The binder covered a largely helical surface on an Immunity 7 family protein from an unclassified Streptomyces. Arginines and glutamates lay among hydrophobic side chains on the helices, with acidic loops alongside. The binder was an antibody Fv, numbered here sequentially along each chain.

Target sequence, possibly one domain of the protein: MYEFHGWFGISEDPYEDDAQSLRSGVEELRARIGTVQWSSSCKVVLDVFNGLPVVTAAGQTNHKGYEAEQLDELVAYIARRFPGSWGLLHDRSDEGDLPNADNAFRVRVMRRGGESRSASIPSSRRAIR

Starting Fv: VH: DVQLQESGPGLVKPSQSLSLTCTVTGYSLTKHSFWNWIRQFPGNKLEWMGYIRGGGSTQYNPSLKSRISITRDTSKNQFFLQLNSVTTEDTATYYCAIEIGPTYYWGQGTLVTVSA VL: DIVLTQSPTIMSVSPGEKVTLTCSASSSVSKFLLYWYQQKPGSSPKVWIYSASTLASGVPARFSGSGSGTSYSLTISSMEAEDAASYFCLQIYSYPDTFGGGTKLELK

A model of the two together, with the target as the first chain:
């Protein structure tokens, strides 16, 4: 089983966006997300919330494969084309193919204007019963 | 129209530093984009050297990391390449290029020869 | 580093023939961050195809691009004299950005 959850606020500039340029880029990004054959158990969409374009992603598949690859491609695309963007993607696999992966989420962080790739940090809270 | 022009010395001696300027017109370097230096060797092989971004952060090709510096002067709408400790293997045509969304705008290129 | 391999280095093609140029990656690359450049002698490279398959502005409709993962191609449906140039692939998916070695396309 492979499971993922995340979102990214979309921005071309960490300080100030040009509204016309951003609108054009957002439509391109929406079209590219739409070209991917996502499994019916997955939802990856671009919506606008209070004027903020946001990519939301959630899903579960039987095995880590195509969707994980498409998510990696999407994150790299957003980081390169929309370098003001920020957000989180966390995923897990019960097959032990992620770092420290048994029942832990890998958390990937996109930072505004940053060059750093997200670090894989298993973080789980045991407080909920 | 976005236009880029490389300038600097065409001849540099081994062990010295190579310094180039890219002057940009038709696009403000205060806007968000990737401002790249790319070189083309004799034999046409292309190498991405690095970029500087709108916020001033840089990314360099690891093959050049200890020798390269990319900086900018937004008041003059210019960005700069410095490559230290050059050898004859650094002889190439040097391009500046601005990456804006899916497209690139390239300068005309300037040949730099490293020779005694 | 992702190595992009273009072979052959030189290709000679008669007018009107179909041309297929290939770019092979040492590991998987996002097609959205895969470029093709055209370069004529004495000129800087120009973006010809971006996102593996989208033609840059002003590129003739006889050009097309395809591929995913480790295998990409640029196709010219009918070779014309103005298409003689060097063609490079570029990936910007994984740092460092890397170019293919190029294929010089000549008219027979």
């Amino acid at each position: 089983m492979y499971e993922f959850h995340g979102w990214f606020g979309i921005s071309e500039d960490p300080y100030e966006d040009d509204a016309q340029s951003l609108r054009s880029g957002v439509e391109e990004l929406r079209a590219r997300i739409g070209t991917v054959q996502w499994s019916s158990s997955c939802k990856v969409v671009l919506d606008v919330f209070n004027g903020l374009p946001v990519v939301t992603a959630a899903g579960q598949t039987n095995h880590k494969g195509y969707e994980a690859e498409q998510l990696d491609e999407l994150v790299a695309y957003i980081a390169r084309r929309f370098p003001g963007s920020w957000g989180l993607l966390h995923d897990r696999s019960d097959e032990g193919d992620l770092p420290n992966a048994d029942n832990a989420f890998r958390v990937r962080v996109m930072r505004r204007g940053g060059e750093s790739r997200s670090a894989s940090i298993p973080s789980s809270r045991r407080a909920i019963r | 129209d976005v236009q880029l022009q490389e300038s600097g010395p065409g001849l540099v001696k081994p062990s010295q530093s190579l310094s180039l300027t890219c002057t940009v017109t038709g696009y403000s370097l205060t806007k968000h984009s990737f401002w790249n230096w790319i070189r083309q060797f004799p034999g046409n092989k292309l190498e991405w050297m690095g970029y500087i971004r709108g916020g001033g952060s840089t990314q360099y090709n690891p093959s050049l990391k200890s020798r390269i510096s990319i900086t900018r002067d937004t008041s003059k709408n210019q960005f700069f390449l410095q490559l230290n400790s050059v050898t004859t293997e650094d002889t190439a045509t040097y391009y500046c290029a601005i990456e804006i969304g899916p497209t690139y705008y390239w300068g005309q290129g300037t040949l730099v020869t490293v020779s005694a | 580093d992702i190595v992009l391999t273009q072979s052959p280095t030189i290709m000679s093609v008669s007018p009107g023939e179909k041309v297929t140029l290939t770019c092979s990656a040492s590991s998987s690359v996002s097609k959205f961050l895969l470029y093709w450049y055209q370069q004529k002698p004495g000129s800087s490279p120009k973006v010809w195809i971006y996102s593996a398959s989208t033609l840059a502005s002003g590129v003739p409709a006889r050009f097309s691009g395809s591929g995913s993962g480790t295998s990409y191609s640029l196709t010219i449906s009918s070779m014309e004299a103005e298409d003689a140039a060097s063609y490079f692939c570029l990936q910007i998916y994984s740092y460092p950005d890397t170019f293919g070695g190029g294929t010089k396309l000549e008219l027979k």

Every structure and binding outcome below was computed, and none was measured. Each step mutated the best design so far and was compared with it. Residues not marked heavy-chain or light-chain belong to the target.

## Step 1: The CDR-H3 loop

Heavy-chain Gly101 was changed to Ala and heavy-chain Pro102 to Glu. Both had only grazed the target's Arg81. Computed binding went down sharply, and the pair was dropped. The variant could not be placed reliably on the target. Exchanging glycine or proline alters backbone freedom, so the loop may have changed shape.

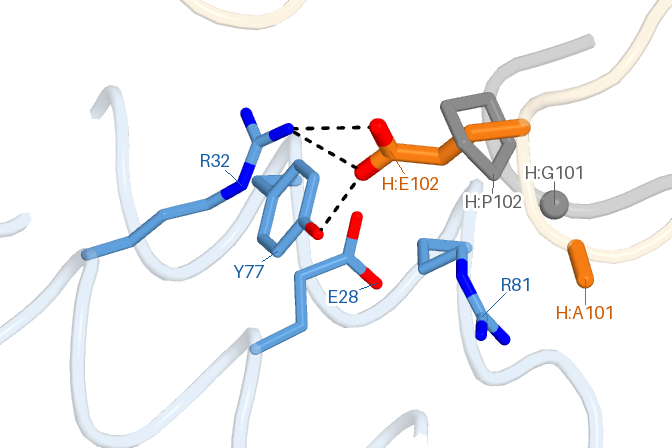
Heavy-chain Gly101 to Ala and Pro102 to Glu near Arg32, Tyr77 and Arg81, with old side chains gray, new ones orange and target residues blue. Here and below, any dashes link polar atoms that lie close in one sampled model; the description keeps to bonds found in a majority of the models.

## Step 2: Around Glu73

Light-chain Lys31, barely in contact with Glu73, became Arg, and light-chain Tyr93, which lay against Glu73 and Ala76, became Ser. Computed binding went up, and both were kept.

The pose shifted. Light-chain Arg31 formed a salt bridge with Glu73 and a hydrogen bond to Gln70, while light-chain Ser93 only brushed Ala76. Light-chain Ser30 gained a hydrogen bond to the Glu73 backbone. Arginine's reach probably helped, though removing the tyrosine may also have made room.

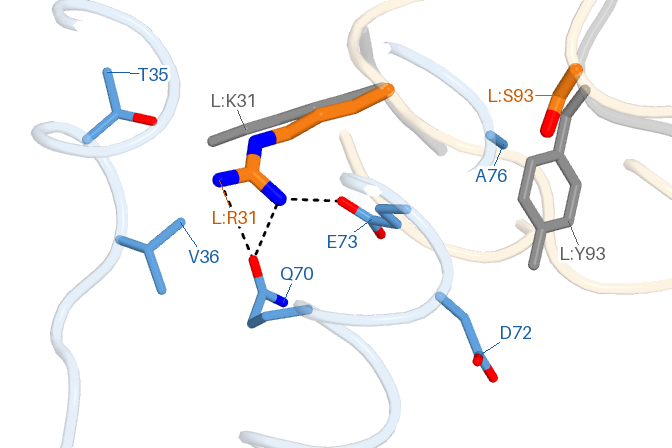
Light-chain Lys31 to Arg and Tyr93 to Ser beside Gln70, Glu73 and Ala76.

## Step 3: Near Glu73 and Arg80

The mutations were heavy-chain Tyr104 to Phe, light-chain Ser30 to Tyr and light-chain Ile92 to Leu. The tyrosine had grazed Arg80, the serine had hydrogen-bonded to the Glu73 backbone, and the isoleucine had rested on Arg80. Computed binding went far down, and none was kept. No dependable pose emerged, but a bulky ring may have fitted poorly where serine approached the helix closely.

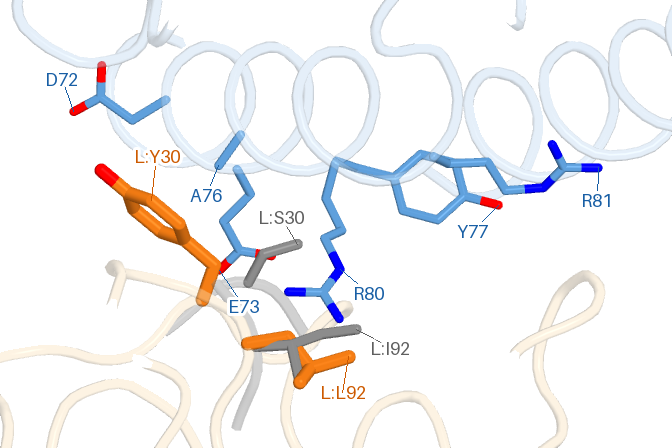
Light-chain Ser30 to Tyr and Ile92 to Leu with Glu73, Ala76 and Arg80.

## Step 4: Two phenylalanines

Heavy-chain Phe34, which packed against Arg80 and Pro83, became Lys. Light-chain Phe32, which covered Arg32, Glu73 and Tyr77, became Gln. Computed binding went down steeply, leaving the pose uncertain, and the variant was discarded. Losing both rings at once plausibly removed too much packing.

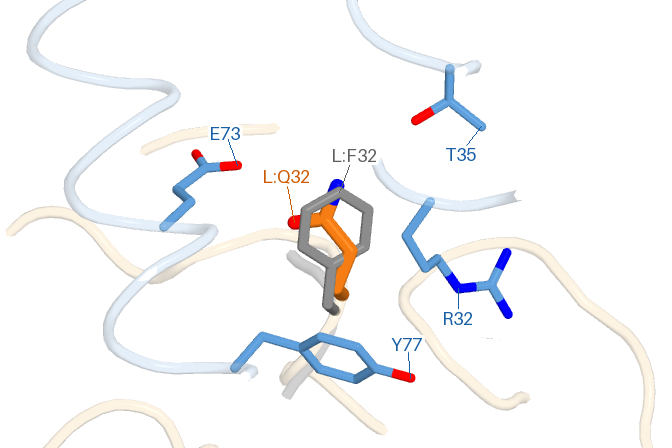
Light-chain Phe32 to Gln, laid onto the earlier pose, near Arg32, Glu73 and Tyr77.

## Step 5: CDR-L1 and CDR-L2

Light-chain Tyr35, hydrogen-bonded to Arg81, became Trp, and light-chain Thr54, with no steady target contact, became Arg. Computed binding went down heavily, and both were set aside. Without a reliable pose, the cause was unclear, although tryptophan lacks the hydroxyl that probably accepted the bond from Arg81.

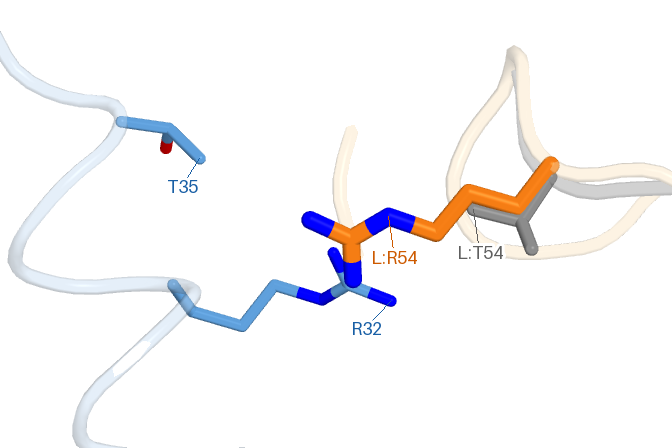
Light-chain Thr54 to Arg, laid onto the earlier pose, near the target's Arg32 and Thr35.

## Step 6: Across the helices

Heavy-chain Phe34, against Arg80 and Pro83, became Arg, and heavy-chain Pro102, grazing Glu28 and Arg81, became Glu. Light-chain Phe32, over Arg32, Glu73 and Tyr77, became Trp, and light-chain Ile92, on Arg80, became Leu. Computed binding went up, and all four were carried forward.

Heavy-chain Glu102 formed a salt bridge with Arg32 and a hydrogen bond to Tyr77, despite lying near the like-charged Glu28. Light-chain Trp32 reached Val36 and Leu74 while still covering Arg32 and Tyr77. Heavy-chain Arg34 hydrogen-bonded to the Arg80 backbone, at the price of neighbouring positive charges, and light-chain Leu92 stayed on Arg80.

Charge pairing and broader hydrophobic cover were plausible gains, though no mutation was isolated. The glutamate and leucine had appeared in steps 1 and 3, so their companions or surroundings probably mattered in those losses.

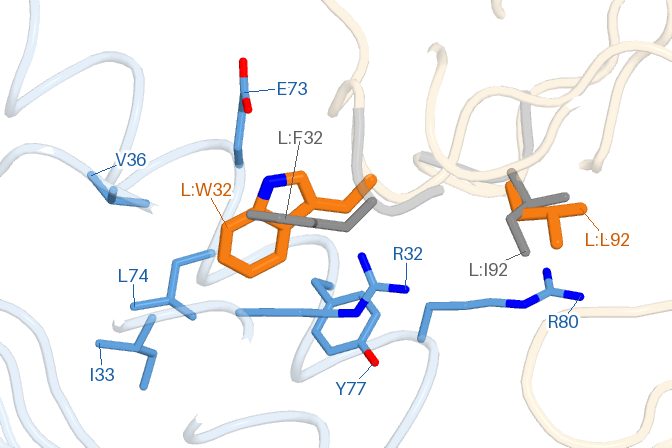
Light-chain Phe32 to Trp and Ile92 to Leu among Arg32, Val36, Leu74, Tyr77 and Arg80.

## Step 7: Around Arg32, Glu73 and Arg80

Heavy-chain Arg34 and light-chain Ser30, bonded to the backbones of Arg80 and Glu73 respectively, each became Asn. Light-chain Trp32, on the Val36–Leu74–Tyr77 patch, became Val, and light-chain Ser51, hydrogen-bonded to Arg32, became Trp. Computed binding went down a long way, and nothing was retained. No trustworthy pose was found; valine may have underfilled the patch while the new tryptophan crowded Arg32.

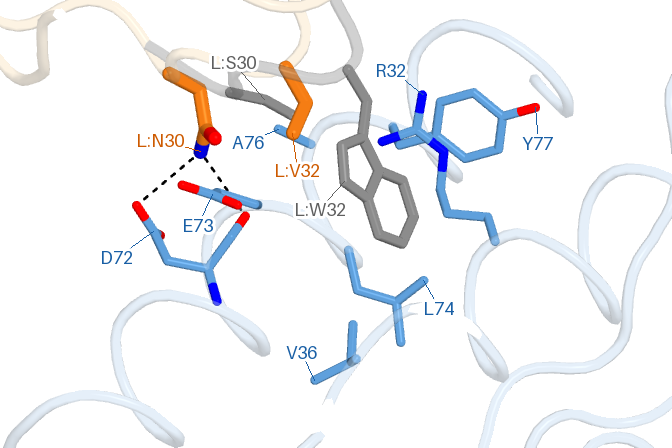
Light-chain Trp32 to Val and Ser30 to Asn near Val36, Glu73, Leu74 and Tyr77.

## Step 8: Beside Tyr77

Heavy-chain Glu102, partner to Arg32 and Tyr77, became Tyr. Light-chain Leu33, nestled against Ala76, Tyr77 and Arg80, became Gly. A large drop in computed binding followed, and the pair was rejected. The pose was unresolved, but tyrosine cannot form the salt bridge, and glycine probably left a gap against the helix.

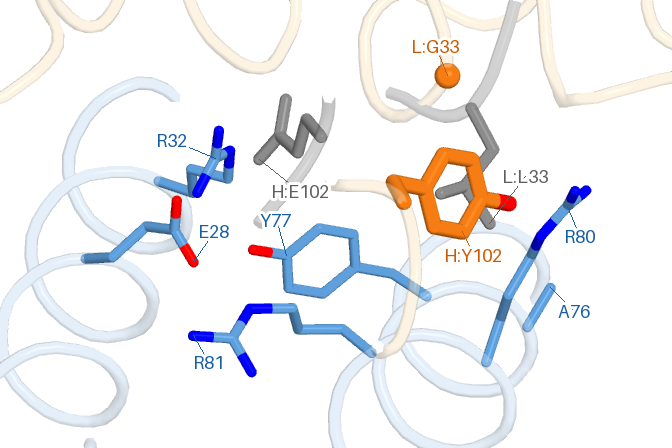
Heavy-chain Glu102 to Tyr and light-chain Leu33 to Gly with Arg32, Ala76, Tyr77 and Arg80.

## Step 9: Partners of Arg32 and Arg80

Heavy-chain Arg34, bonded to the Arg80 backbone, became Gln, and light-chain Asp97, salt-bridged to Arg80, became Ala. Light-chain Trp32, on the hydrophobic patch, became Ile, and light-chain Ser51, bonded to Arg32, became Asp. Computed binding went far down, with no credible pose, and all were dropped. Losing a counter-charge for Arg80 together with the broad ring may explain it.

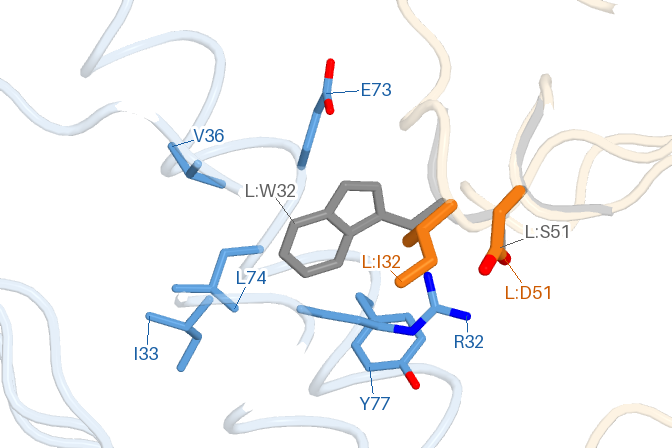
Light-chain Trp32 to Ile and Ser51 to Asp, laid onto the earlier pose, near Arg32, Val36, Leu74 and Tyr77.

## Step 10: CDR-H2 and CDR-H3

Heavy-chain Gly54 became Lys and heavy-chain Ile100 became Val. Neither had touched the target steadily. Computed binding went up, and both stayed.

The lysine just reached Asp13 and Glu16, while the valine made no steady contact. Heavy-chain Arg53 gained a hydrogen bond to the Gly113 backbone, and light-chain Arg31 traded packing on Glu73 for a backbone hydrogen bond. Attraction to the acidic loop may have helped, but these contacts explained the gain only partly.

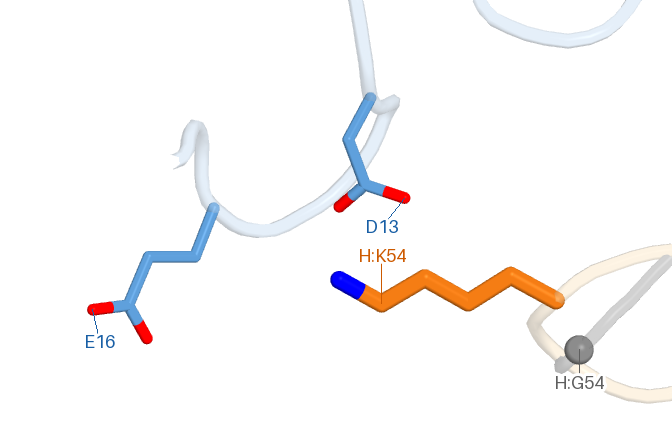
Heavy-chain Gly54 to Lys near Asp13 and Glu16, with the old binder laid onto the new pose.

## Step 11: CDR-H1 and CDR-H2

Heavy-chain His32, resting on Glu12, became Lys. Heavy-chain Trp35 became Gly and heavy-chain Gln59 became Arg, neither having had a steady target contact. Computed binding went up, and the three were adopted.

Heavy-chain Lys32 formed a salt bridge with Glu12 and a hydrogen bond to Ser21, and heavy-chain Arg59 paired with Glu115. Heavy-chain Glu99 gained a salt bridge with Arg81, while heavy-chain Arg53 exchanged its Gly113 bond for packing on Pro83. Matching the acidic loops probably helped. The glycine stayed out of contact, so its role was unclear.

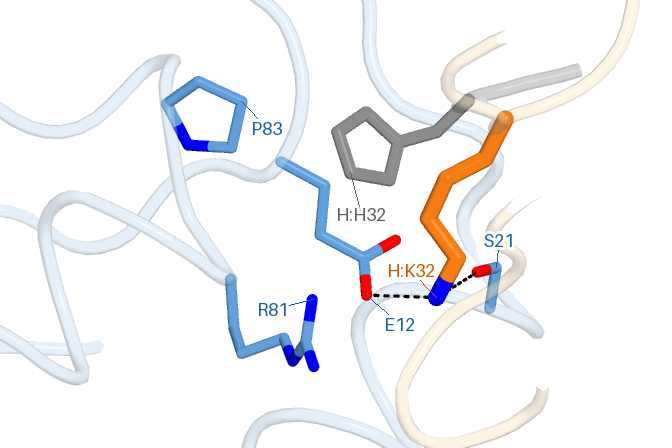
Heavy-chain His32 to Lys with Glu12, Ser21, Arg81 and Pro83.

## Step 12: Two starting residues

Heavy-chain Arg34, bonded to the Arg80 backbone, returned to Phe. Heavy-chain Glu102, by now paired with both Arg32 and Arg81 and bonded to Tyr77, returned to Pro. Computed binding went down, so the reversions were dropped.

The phenylalanine only skimmed Arg80 and Pro83, and the proline barely met Arg81. The charged pair apparently contributed more than its like-charge neighbours cost, though the two shares could not be separated.

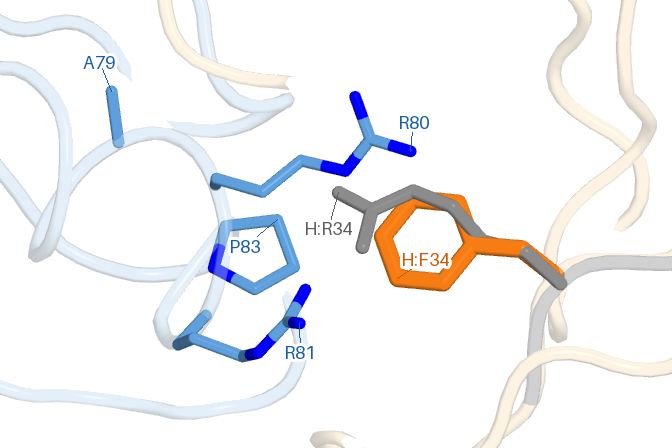
Heavy-chain Arg34 to Phe beside Arg80, Arg81 and Pro83.

## Step 13: Facing Arg80 and Arg81

Light-chain Tyr35, hydrogen-bonded to Arg81, became Trp, and light-chain Asp97, paired with Arg80, became Glu. Computed binding went down, and neither was kept.

The glutamate preserved the salt bridge, but the tryptophan made no steady contact. Arg81 also lost its bonds to heavy-chain Glu99 and the heavy-chain Gly101 backbone, suggesting that the tyrosine had helped position it.

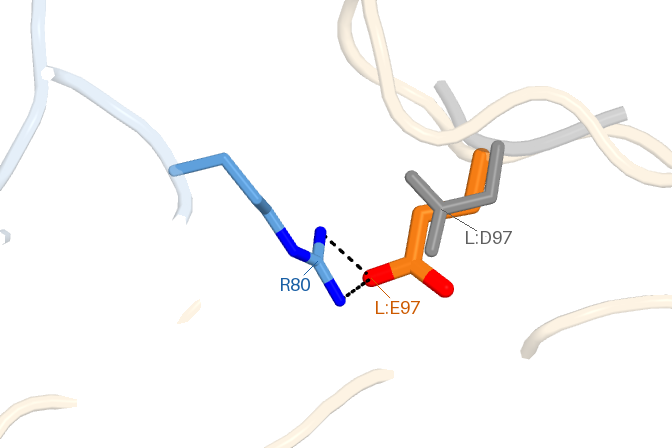
Light-chain Asp97 to Glu beside Arg80.

## Step 14: Around Tyr77 and Arg81

Heavy-chain Glu102, partner to Arg32, Tyr77 and Arg81, became Pro. Light-chain Leu33, against Ala76, Tyr77 and Arg80, became Val, and light-chain Tyr35, bonded to Arg81, became Asn. Computed binding went down sharply, and the set was discarded.

The proline and asparagine made no steady contact, and the shorter valine reached only Arg80. Heavy-chain Glu99 and Gly101 again lost Arg81. The losses in packing and polar bonding probably added up.

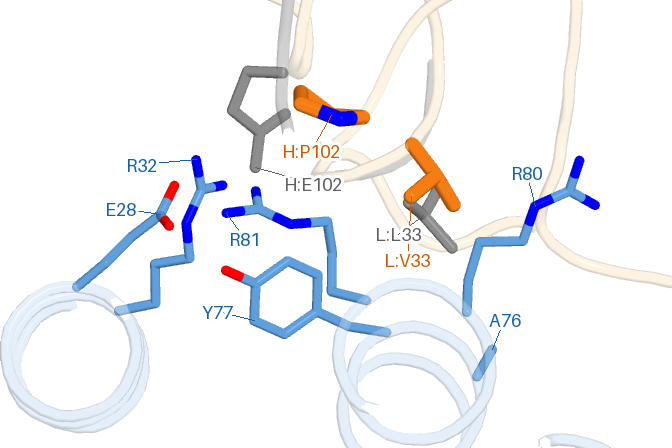
Light-chain Leu33 to Val and heavy-chain Glu102 to Pro with Arg32, Tyr77, Arg80 and Arg81.

## Step 15: Both flanks of the site

Heavy-chain Lys32, bonded to Glu12 and Ser21, became Arg, and heavy-chain Arg53, on Pro83, became Pro. Light-chain Ser30 became Asp and light-chain Ser51 became Asn; these had bonded to the Glu73 backbone and Arg32 respectively. Computed binding went down steeply, and none survived. With no reliable pose, possible causes included repulsion between the aspartate and Glu73, or a loop distorted by proline.

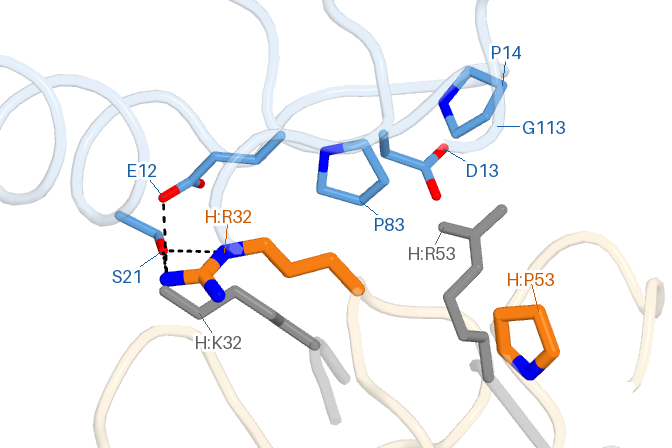
Heavy-chain Lys32 to Arg and Arg53 to Pro near Glu12, Ser21 and Pro83.

## Step 16: Around Arg81 and Pro83

Heavy-chain Arg53, on Pro83, became Ser. Heavy-chain Gly101 became Gln and light-chain Tyr35 became Lys; both had hydrogen-bonded to Arg81. Computed binding went down, and the variant was set aside.

None of the new residues held a steady contact, and heavy-chain Glu99 lost Arg81. Light-chain Leu92 and Tyr95 gained contacts with Arg80, apparently too little to compensate.

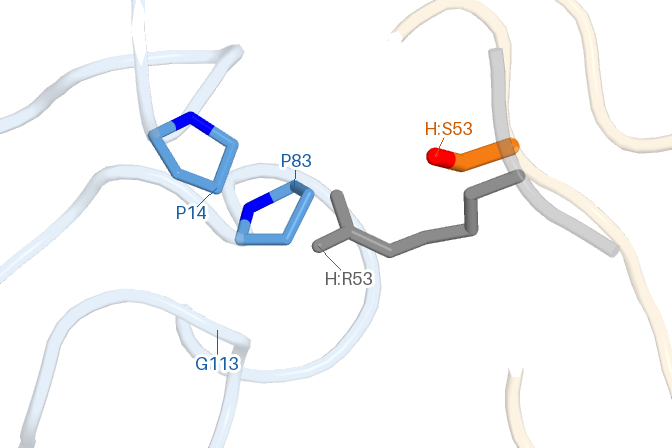
Heavy-chain Arg53 to Ser near Pro14, Pro83 and Gly113.

## What this target wants

The best design overall came from step 11 and combined the mutations of steps 2, 6, 10 and 11. Its computed binding was far above the start's, with a confidently predicted interface.

Final Fv: VH: DVQLQESGPGLVKPSQSLSLTCTVTGYSLTKKSRGNWIRQFPGNKLEWMGYIRKGGSTRYNPSLKSRISITRDTSKNQFFLQLNSVTTEDTATYYCAIEVGETYYWGQGTLVTVSA VL: DIVLTQSPTIMSVSPGEKVTLTCSASSSVSRWLLYWYQQKPGSSPKVWIYSASTLASGVPARFSGSGSGTSYSLTISSMEAEDAASYFCLQLSSYPDTFGGGTKLELK

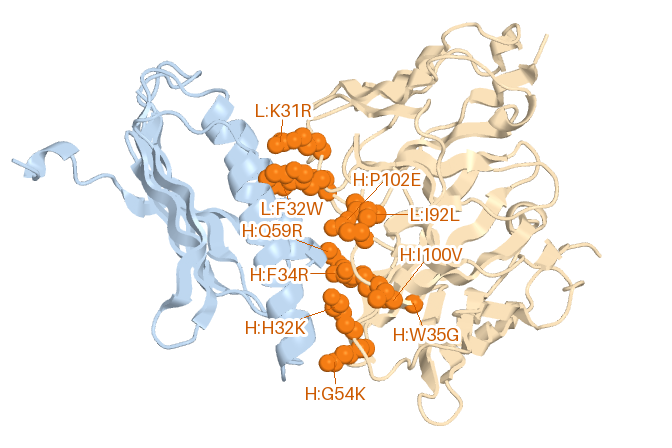
The whole final complex, with the target pale blue, the binder pale orange and side chains that differ from the start as orange spheres.

The predictions favored acidic partners for the target's central arginines: heavy-chain Glu99 for Arg80 and Arg81, heavy-chain Glu102 for Arg32 and Arg81, and light-chain Asp97 for Arg80. Hydrogen bonds from light-chain Tyr35 and Ser51, heavy-chain Arg34 and the heavy-chain Gly101 backbone completed this network.

Along the helices, they favored a large aromatic at light-chain 32 over Val36, Leu74 and Tyr77, leucine at light-chain 33, and a small serine at light-chain 30. Around the rim, they favored positive side chains: light-chain Arg31 for Glu73, heavy-chain Lys32 for Glu12, heavy-chain Arg59 for Glu115, and heavy-chain Lys54, which paired with Asp13 in the final model.

They argued against shrinking light-chain Trp32 or Leu33, replacing light-chain Tyr35 or Ser30, and stripping acids from the arginines. Every step changed several residues, so these preferences rested on combinations and modelled contacts, and actual binding remained unknown.